# Designing a nanobody against a DUF4258 domain-containing protein

The target is a DUF4258 domain-containing protein.

Target sequence: MTELRYHMEPVMDLSDSVYYRNYRLTRHSIERYIERIGSDLGNMIADLDSSWLFDARNKRAARKVSASVYKSEQSGGWALTNGNAVFIVMPENKRHVIVTTLLMEGFK

Starting nanobody, numbered sequentially along the chain: QVQLQESGGGVVGPGGSLRLACAFSGRISIIDQIAWFRQTPGEERDFVAAIFFDDDSTSYGDFVEGRFTITRDNAKNTVNLQMNFLKPEDTADYYCAALVYDGGGPPKEYWGQGTQVTVSS

Here is the predicted structure of the unmutated complex.
Amino acid sequence: MTELRYHMEPVMDLSDSVYYRNYRLTRHSIERYIERIGSDLGNMIADLDSSWLFDARNKRAARKVSASVYKSEQSGGWALTNGNAVFIVMPENKRHVIVTTLLMEGFK
Amino acid sequence: QVQLQESGGGVVGPGGSLRLACAFSGRISIIDQIAWFRQTPGEERDFVAAIFFDDDSTSYGDFVEGRFTITRDNAKNTVNLQMNFLKPEDTADYYCAALVYDGGGPPKEYWGQGTQVTVSS
Repeated sequence: MTELRYHMEPVMDLSDSVYYRNYRLTRHSIERYIERIGSDLGNMIADLDSSWLFDARNKRAARKVSASVYKSEQSGGWALTNGNAVFIVMPENKRHVIVTTLLMEGFK
Repeated sequence: QVQLQESGGGVVGPGGSLRLACAFSGRISIIDQIAWFRQTPGEERDFVAAIFFDDDSTSYGDFVEGRFTITRDNAKNTVNLQMNFLKPEDTADYYCAALVYDGGGPPKEYWGQGTQVTVSS
């Protein structure tokens, strides 16, 4: 069994996943962050560091965002947010995989 | 499983300082991080600062601008927020919260009751 490591700095592997703390940021989640939030990986890391659990009572969330979070929760996952970016998270052993990134208020 | 109690709030003039404390107890070995949030009536909570228990690394909200420092005191089981150069816009209820992983599923979230900080103009 591979020992899980916490990383104080982002580390990219051969599959273009980025490991940071106990997270694995998938290539897809990074691409969605850049596309939807309009920023870069450094800011994604900063946003994760300031994120907390998504609150289903959040009235600012677009319906599609709330539906996506609900679907994640039904599959054993959760979501983190800083109020603007929403990160969909799934467990993988002791690691937390960021599977995609949404914008809180959604697309037009 | 985890209990949190804030203290140290109060009334201070602009430019002043306060030190908040978050006393944590219970199953402290499973705490991933403790963070401070603040809230004014009718608004969403703002992230202030977090400390991560695996390496004591820290994160701050942008509005902090180097004025606040979060630290952990393992001897007292507290997470402290030193607040300097306080401004009237820092007036809010301040809450500490713990994010806890107790298994392979979703984390659990524990909140304190809050402590009021008022910066008089």

Every structure and effect on binding described here is a computed prediction, not a laboratory measurement.

## Design 1: F52R/S59Y

Both changes fall in the binder's CDR2 loop. Phe52 rests against the target's Arg21 and Asp49, while Ser59 hydrogen-bonds to the Asp49 backbone. Predicted affinity after F52R/S59Y stands above that of the starting nanobody, so this becomes the running best.

The binder's new Arg52 keeps both neighbors, and Tyr59 hydrogen-bonds to the target's Asp49 and lies against Ser50. Arginine plausibly suits the acidic Asp49, despite the like charge of Arg21 nearby, and tyrosine covers more surface than serine. Since they arrive together, neither can take the credit alone.

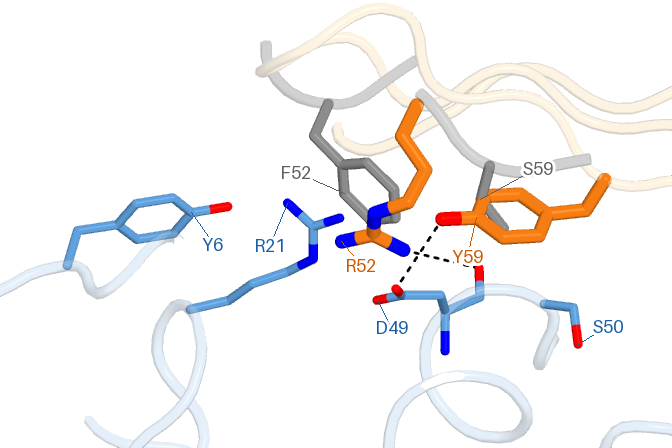
F52R/S59Y beside the target's Tyr6, Arg21, Asp49 and Ser50, with old side chains in gray, new ones in orange and target residues in blue. Dashes in these pictures mark polar contacts in a single prediction; the discussion ignores those that don't recur across predictions.

## Design 2: D55S/D56G

In CDR2, Asp55 forms a salt bridge with the target's Arg21 and touches Met8, while Asp56 has no consistent partner. D55S/D56G, when placed in the running best, leaves predicted binding about where it was, and is not carried forward.

Ser55 only grazes those target residues, and Gly56 makes no lasting contact. The lost salt bridge may be dispensable because the binder's Asp54 also pairs with Arg21.

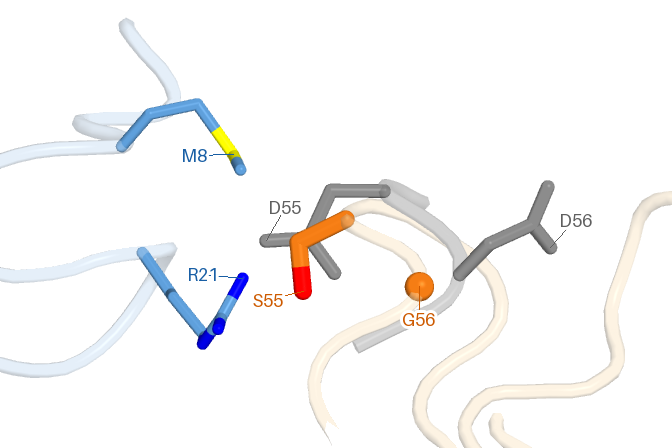
D55S/D56G near the target's Met8 and Arg21.

## Design 3: Q33P/P107N

Gln33 in CDR1 hydrogen-bonds to the backbone of the target's Ser51 and touches Trp52. Pro107 in CDR3 sits against the target's Leu53 and Trp78. Swap in Q33P/P107N and the nanobody ends up a far weaker binder in the prediction, so both changes are dropped.

No reliable binding arrangement emerges. Proline cannot donate glutamine's hydrogen bond, and asparagine is a polar substitute in a greasy spot, so either change or both could be responsible.

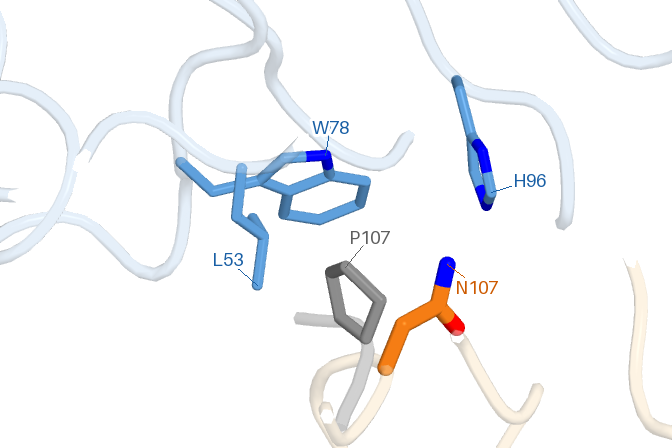
P107N laid onto the earlier design's pose, with the target's Leu53, Trp78 and His96.

## Design 4: G105P

Gly105 in CDR3 just brushes the target's Trp78. Computed affinity after G105P stands below that of the running best, and the glycine stays.

Pro105 reaches the target's Trp78 and Pro91, but the binder's Tyr101 loses its hold on Trp78. Proline restricts the backbone, and may force a loop shape that costs more than the added contact returns.

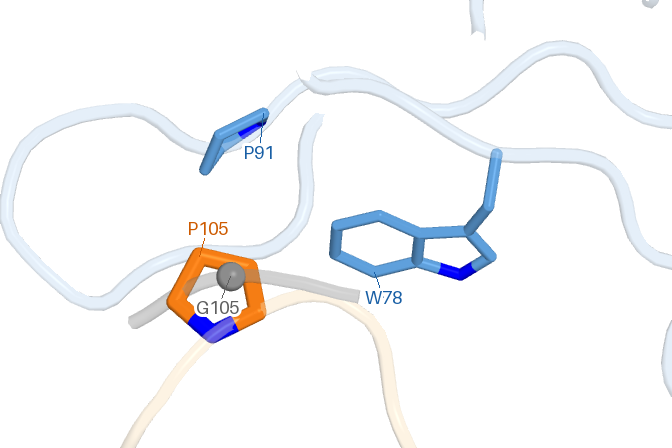
G105P with the target's Trp78 and Pro91.

## Design 5: P107S

This change alters only Pro107, the CDR3 residue nestled against the target's Leu53 and Trp78. P107S, when placed in the running best, shifts predicted binding unfavorably and is set aside.

Ser107 hardly reaches either residue, and the binder's Tyr101 comes away from Trp78. Gains elsewhere, including a salt bridge from the binder's Arg52 to the target's Asp49, do not compensate. This hydrophobic patch probably prefers proline's nonpolar ring to a small polar group.

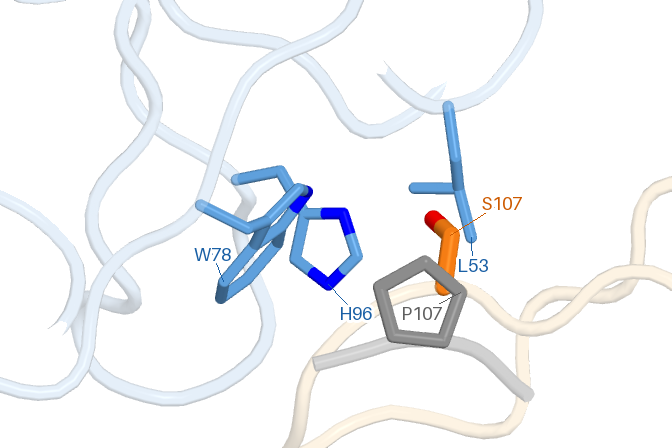
P107S with the target's Leu53, Trp78 and His96.

## Design 6: L99V

Leu99 in CDR3 leans on the target's Trp52 and Leu53. Swap in L99V and the nanobody is predicted to be a weaker binder, so leucine remains.

Val99 has no stable contact with the target, and the binder's Gln33 and Ala35 also slip off Trp52. Valine is hydrophobic too, but one carbon shorter, which suggests that reach matters here.

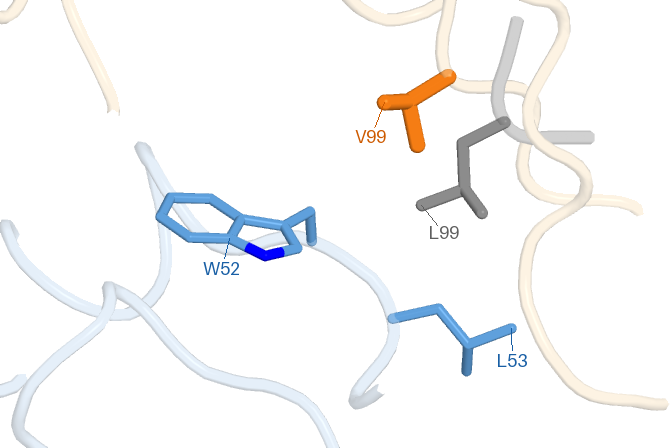
L99V with the target's Trp52 and Leu53.

## Design 7: P106F

Pro106 in CDR3 lies against the target's Trp78. Modelled affinity after P106F stands far below that of the running best, and the change is discarded.

The complex no longer has a trustworthy pose, leaving no contacts to interpret. A large, wholly nonpolar ring may fit poorly at this spot, though that is only a guess.

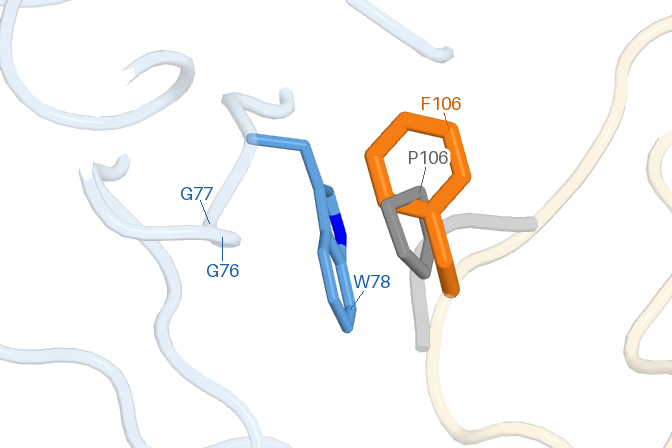
P106F with the target's Gly76, Gly77 and Trp78.

## Design 8: P106H

The same proline, beside the target's Trp78, now becomes histidine. P106H, when placed in the running best, leaves computed binding essentially unchanged, so the design keeps Pro106.

His106 maintains the contact with Trp78, so proline's rigidity does not seem essential. Histidine's smaller size and greater polarity may explain why it is tolerated where phenylalanine is not.

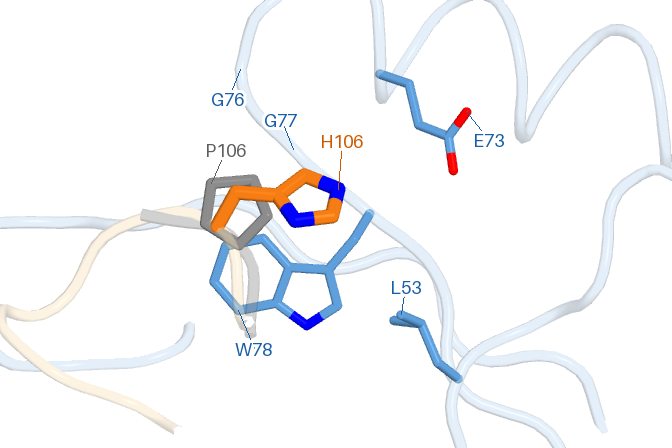
P106H with the target's Leu53, Glu73, Gly76, Gly77 and Trp78.

## Design 9: R52N

The binder's Arg52 in CDR2 lies against the target's Asp49 and the like-charged Arg21. Swap in R52N and the nanobody ends up a much weaker predicted binder, so arginine stays.

The prediction finds no convincing way to seat this variant. Asparagine removes the potential repulsion with Arg21, but it also gives up length and a charge complementary to Asp49, which apparently matter more.

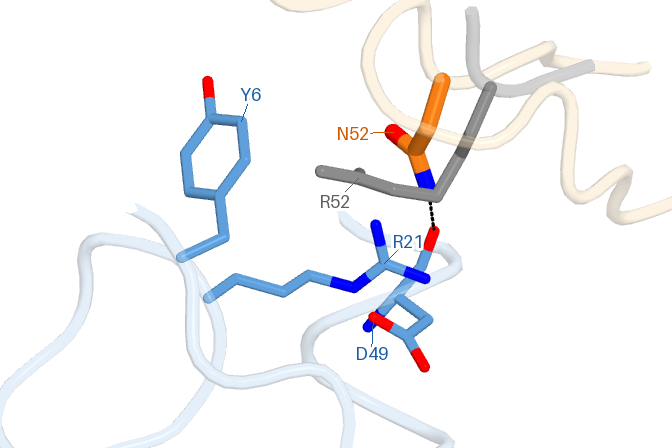
R52N with the target's Tyr6, Arg21 and Asp49.

## Design 10: Y59S/Y101V

Tyr59 in CDR2 hydrogen-bonds to the target's Asp49 and covers Ser50, while Tyr101 in CDR3 contacts the target's Trp78 and His96. Predicted affinity after Y59S/Y101V stands about level with that of the running best, which keeps both tyrosines.

Ser59 only skims Ser50, and Val101 retains just His96. Meanwhile, the backbones of the binder's Gly104 and Gly105 form hydrogen bonds to His96, possibly offsetting the losses. Neither tyrosine looks indispensable, although one change could be masking the other.

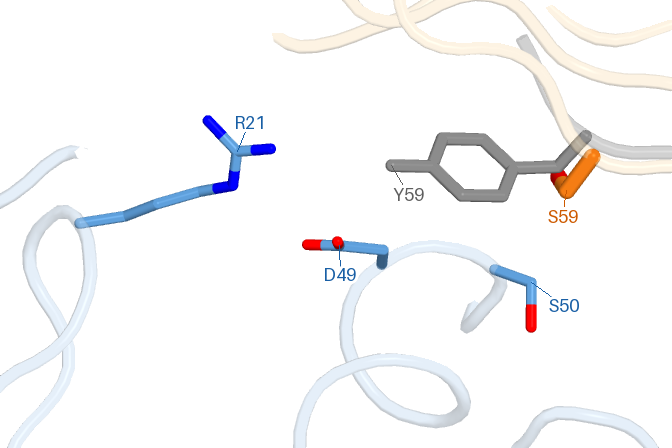
Y59S with the target's Arg21, Asp49 and Ser50.

## Design 11: D54Y

Asp54 in CDR2 hydrogen-bonds to the target's Tyr6 and forms a salt bridge with Arg21. D54Y, when placed in the running best, moves expected binding in the unfavorable direction and is left behind.

Tyr54 still touches Tyr6 but makes neither polar interaction. The binder's Ser57 and Tyr59 pick up hydrogen bonds to Arg21, yet these seem a poor replacement for a negative charge, perhaps especially with the binder's own Arg52 so close.

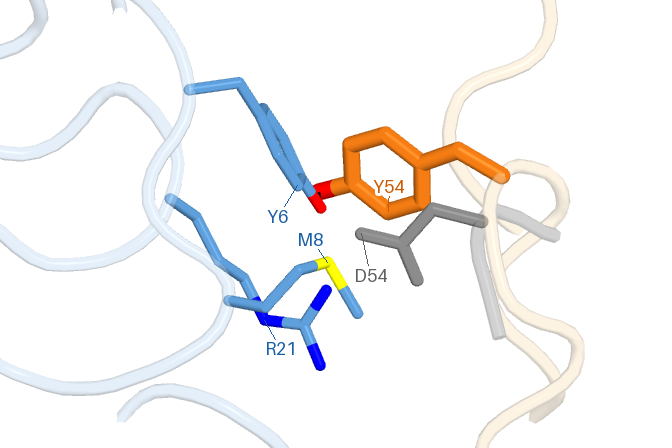
D54Y with the target's Tyr6, Met8 and Arg21.

## Design 12: A35L

Ala35 in CDR1 presents its methyl group to the target's Trp52. Swap in A35L and the nanobody ends up a stronger binder in the prediction, making this the new running best.

Leu35 only lightly touches the target's Ser50, Ser51 and Trp52. The binder's Gln33 moves its hydrogen bond from the Ser51 backbone to that of Asp49, and framework Glu44 meets the target's Asn58 and Lys59. A larger hydrophobic residue is reasonable beside tryptophan, but these contacts do not clearly explain the gain.

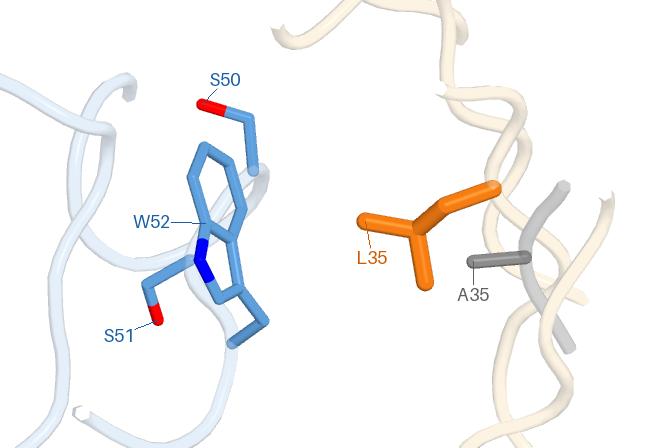
A35L with the target's Ser50, Ser51 and Trp52.

## Design 13: G105A

In the running best, Gly105 of CDR3 passes lightly over the target's Trp78 and His96. Computed affinity after G105A stands below that of the running best, so alanine is not adopted.

Ala105 makes the same faint contacts. Farther away, the binder's Arg52 loses a hydrogen bond to the target's Asp49 backbone, and its Glu44 leaves Lys59. Nothing local accounts for the decline.

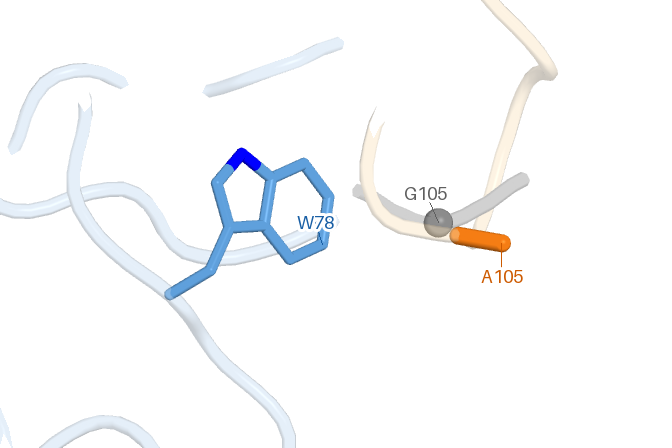
G105A beside the target's Trp78.

## Design 14: Y59E/G103K

Tyr59 in CDR2 spans the target's Ala46, Asp49 and Ser50, with a hydrogen bond to Asp49. The backbone of Gly103 in CDR3 hydrogen-bonds to the target's His96. Y59E/G103K, when placed in the running best, sharply worsens predicted binding, and neither change is kept.

There is no dependable pose to inspect. Glutamate would bring a negative charge up against Asp49, and lysine could disturb the glycine-rich turn near His96, but this design cannot separate the two.

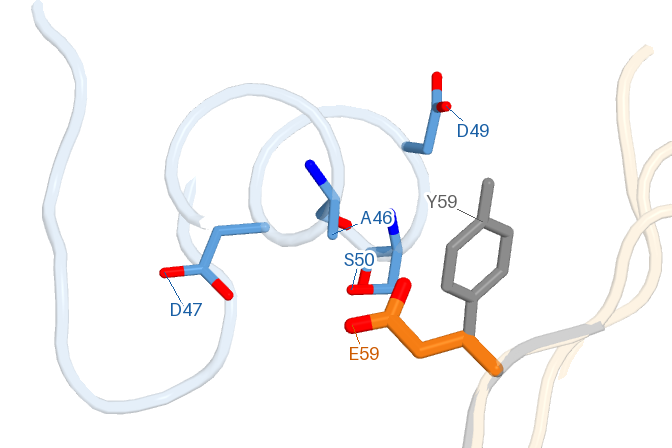
Y59E laid onto the earlier design's pose, with the target's Ala46, Asp47, Asp49 and Ser50.

## Design 15: G105S

Here serine replaces Gly105, at the fringe of the target's Trp78 and His96. Swap in G105S and the nanobody is predicted to bind much like the running best, which stays as it is.

Ser105 is just as loosely engaged as glycine, and the binder's Pro107 loses a contact with the target's Leu80. The position can evidently hold a side chain, though the contacts do not show why serine fares better than alanine.

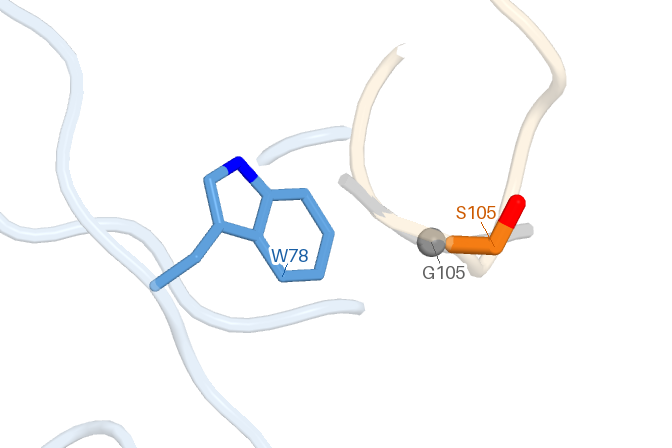
G105S beside the target's Trp78.

## Design 16: E109Q

Glu109 in CDR3 rests on the target's Leu53 and hydrogen-bonds to its backbone. Modelled affinity after E109Q stands above that of the running best, and the change is carried forward.

Gln109 keeps both interactions. The binder's Tyr101 settles against the target's Trp78 and His96, and Gln33 returns to the Ser51 backbone. A neutral amide is probably easier than a carboxylate to tuck against hydrophobic Leu53, and it can donate hydrogen bonds as well as accept them.

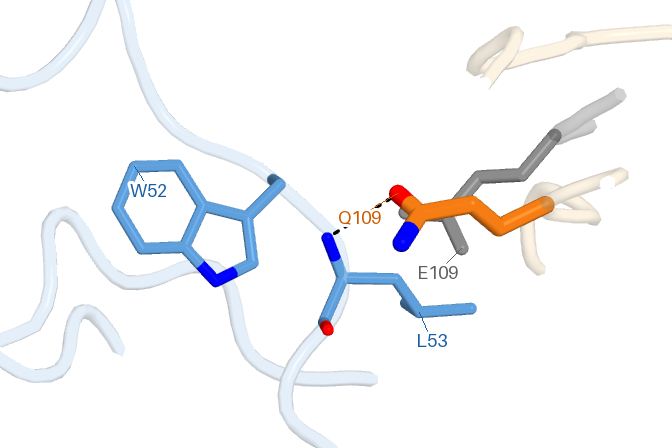
E109Q with the target's Trp52 and Leu53.

## Design 17: G105N

Gly105 in CDR3 now has only a glancing contact with the target's Trp78. G105N, when placed in the running best, leaves expected binding roughly where it was, so glycine is retained.

Asn105 lies against the target's Trp78 and Pro91, while the binder's Tyr101 lets go of Trp78, the same trade seen with proline. Asparagine may tolerate this better because it adopts many of the backbone shapes open to glycine.

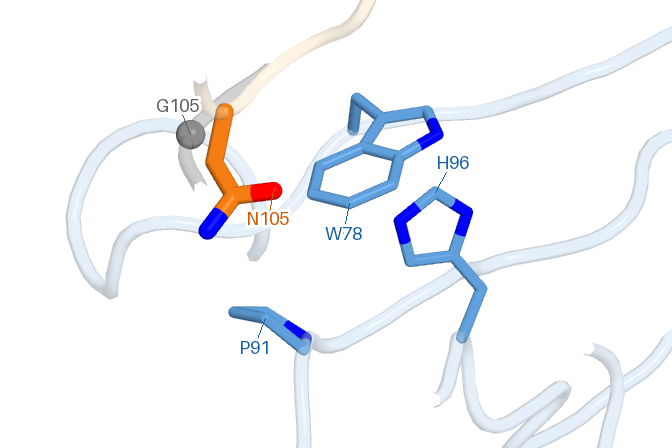
G105N with the target's Trp78, Pro91 and His96.

## Design 18: R52N

This change returns in a binder that now carries Leu35 and Gln109. Its Arg52 contacts the target's Arg21 and Asp49 and hydrogen-bonds to the Asp49 backbone. Swap in R52N and the nanobody ends up a far weaker binder by prediction, so arginine again stays.

This time a pose is available, and Asn52 scarcely reaches either target residue. That supports the inference that this position needs a long side chain.

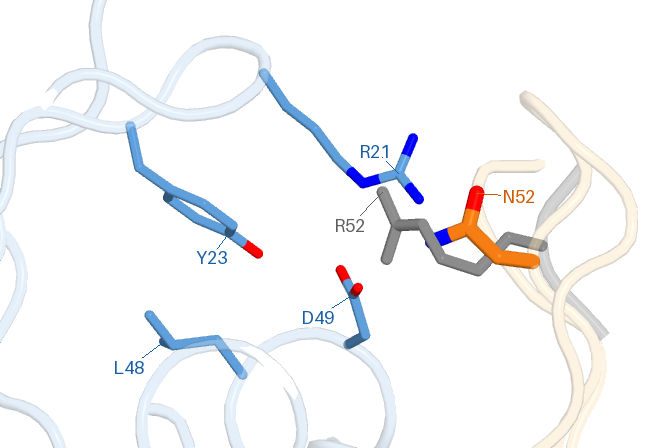
R52N with the target's Arg21, Tyr23, Leu48 and Asp49.

## Design 19: Q33R

Gln33 in CDR1 hydrogen-bonds to the backbone of the target's Ser51. Predicted affinity after Q33R stands above that of the running best, and the change is kept.

Arg33 hydrogen-bonds to the side chains of the target's Tyr23 and Ser51, and to the backbone at Leu48, Asp49 and Ser51. This stretch is the end of a helix, where backbone carbonyls are often free to accept hydrogen bonds. Arginine's long, positive, donor-rich side chain is a likely match for them.

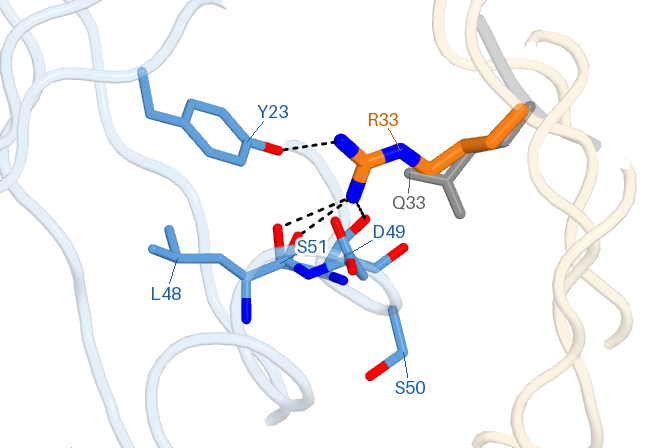
Q33R with the target's Tyr23, Leu48, Asp49, Ser50 and Ser51.

## The resulting nanobody

The best design overall carries Q33R/A35L/F52R/S59Y/E109Q. It is predicted to bind far better than the starting nanobody, and its interface is modelled with confidence.

Final sequence: QVQLQESGGGVVGPGGSLRLACAFSGRISIIDRILWFRQTPGEERDFVAAIRFDDDSTYYGDFVEGRFTITRDNAKNTVNLQMNFLKPEDTADYYCAALVYDGGGPPKQYWGQGTQVTVSS

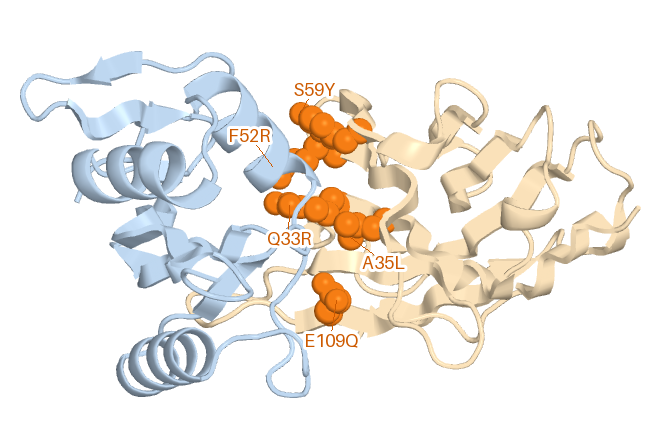
The whole final complex, with the target in pale blue, the binder in pale orange and the side chains that differ from the start as orange spheres.

## What this target wants from a binder

Around the target's Tyr23 and Leu48 to Ser51, the predictions favor long, positive hydrogen-bond donors. The binder's Arg33 engages the backbone there, and Arg52 ends up salt-bridged to Asp49 and hydrogen-bonded to Tyr23. Tyr59 covers the adjacent surface but appears more replaceable. The target's Arg21 is best met by an acidic residue at binder position 54, while the charge at 55 seems optional.

Along the target's Trp52, Leu53 and Trp78, the predictions favor nonpolar or neutral side chains: leucine at binder positions 35 and 99, proline at 107 and glutamine at 109. Framework Phe37 and Phe47 also rest on Trp52, though neither was varied. Position 106 accepts proline or histidine, and nothing tried at 105 improves on glycine.

The predictions argue against shortening the binder's Arg52 or Leu99, and against tyrosine at 54, proline or alanine at 105, phenylalanine at 106 and serine at 107. Q33P/P107N and Y59E/G103K are also strongly disfavored, though only as pairs.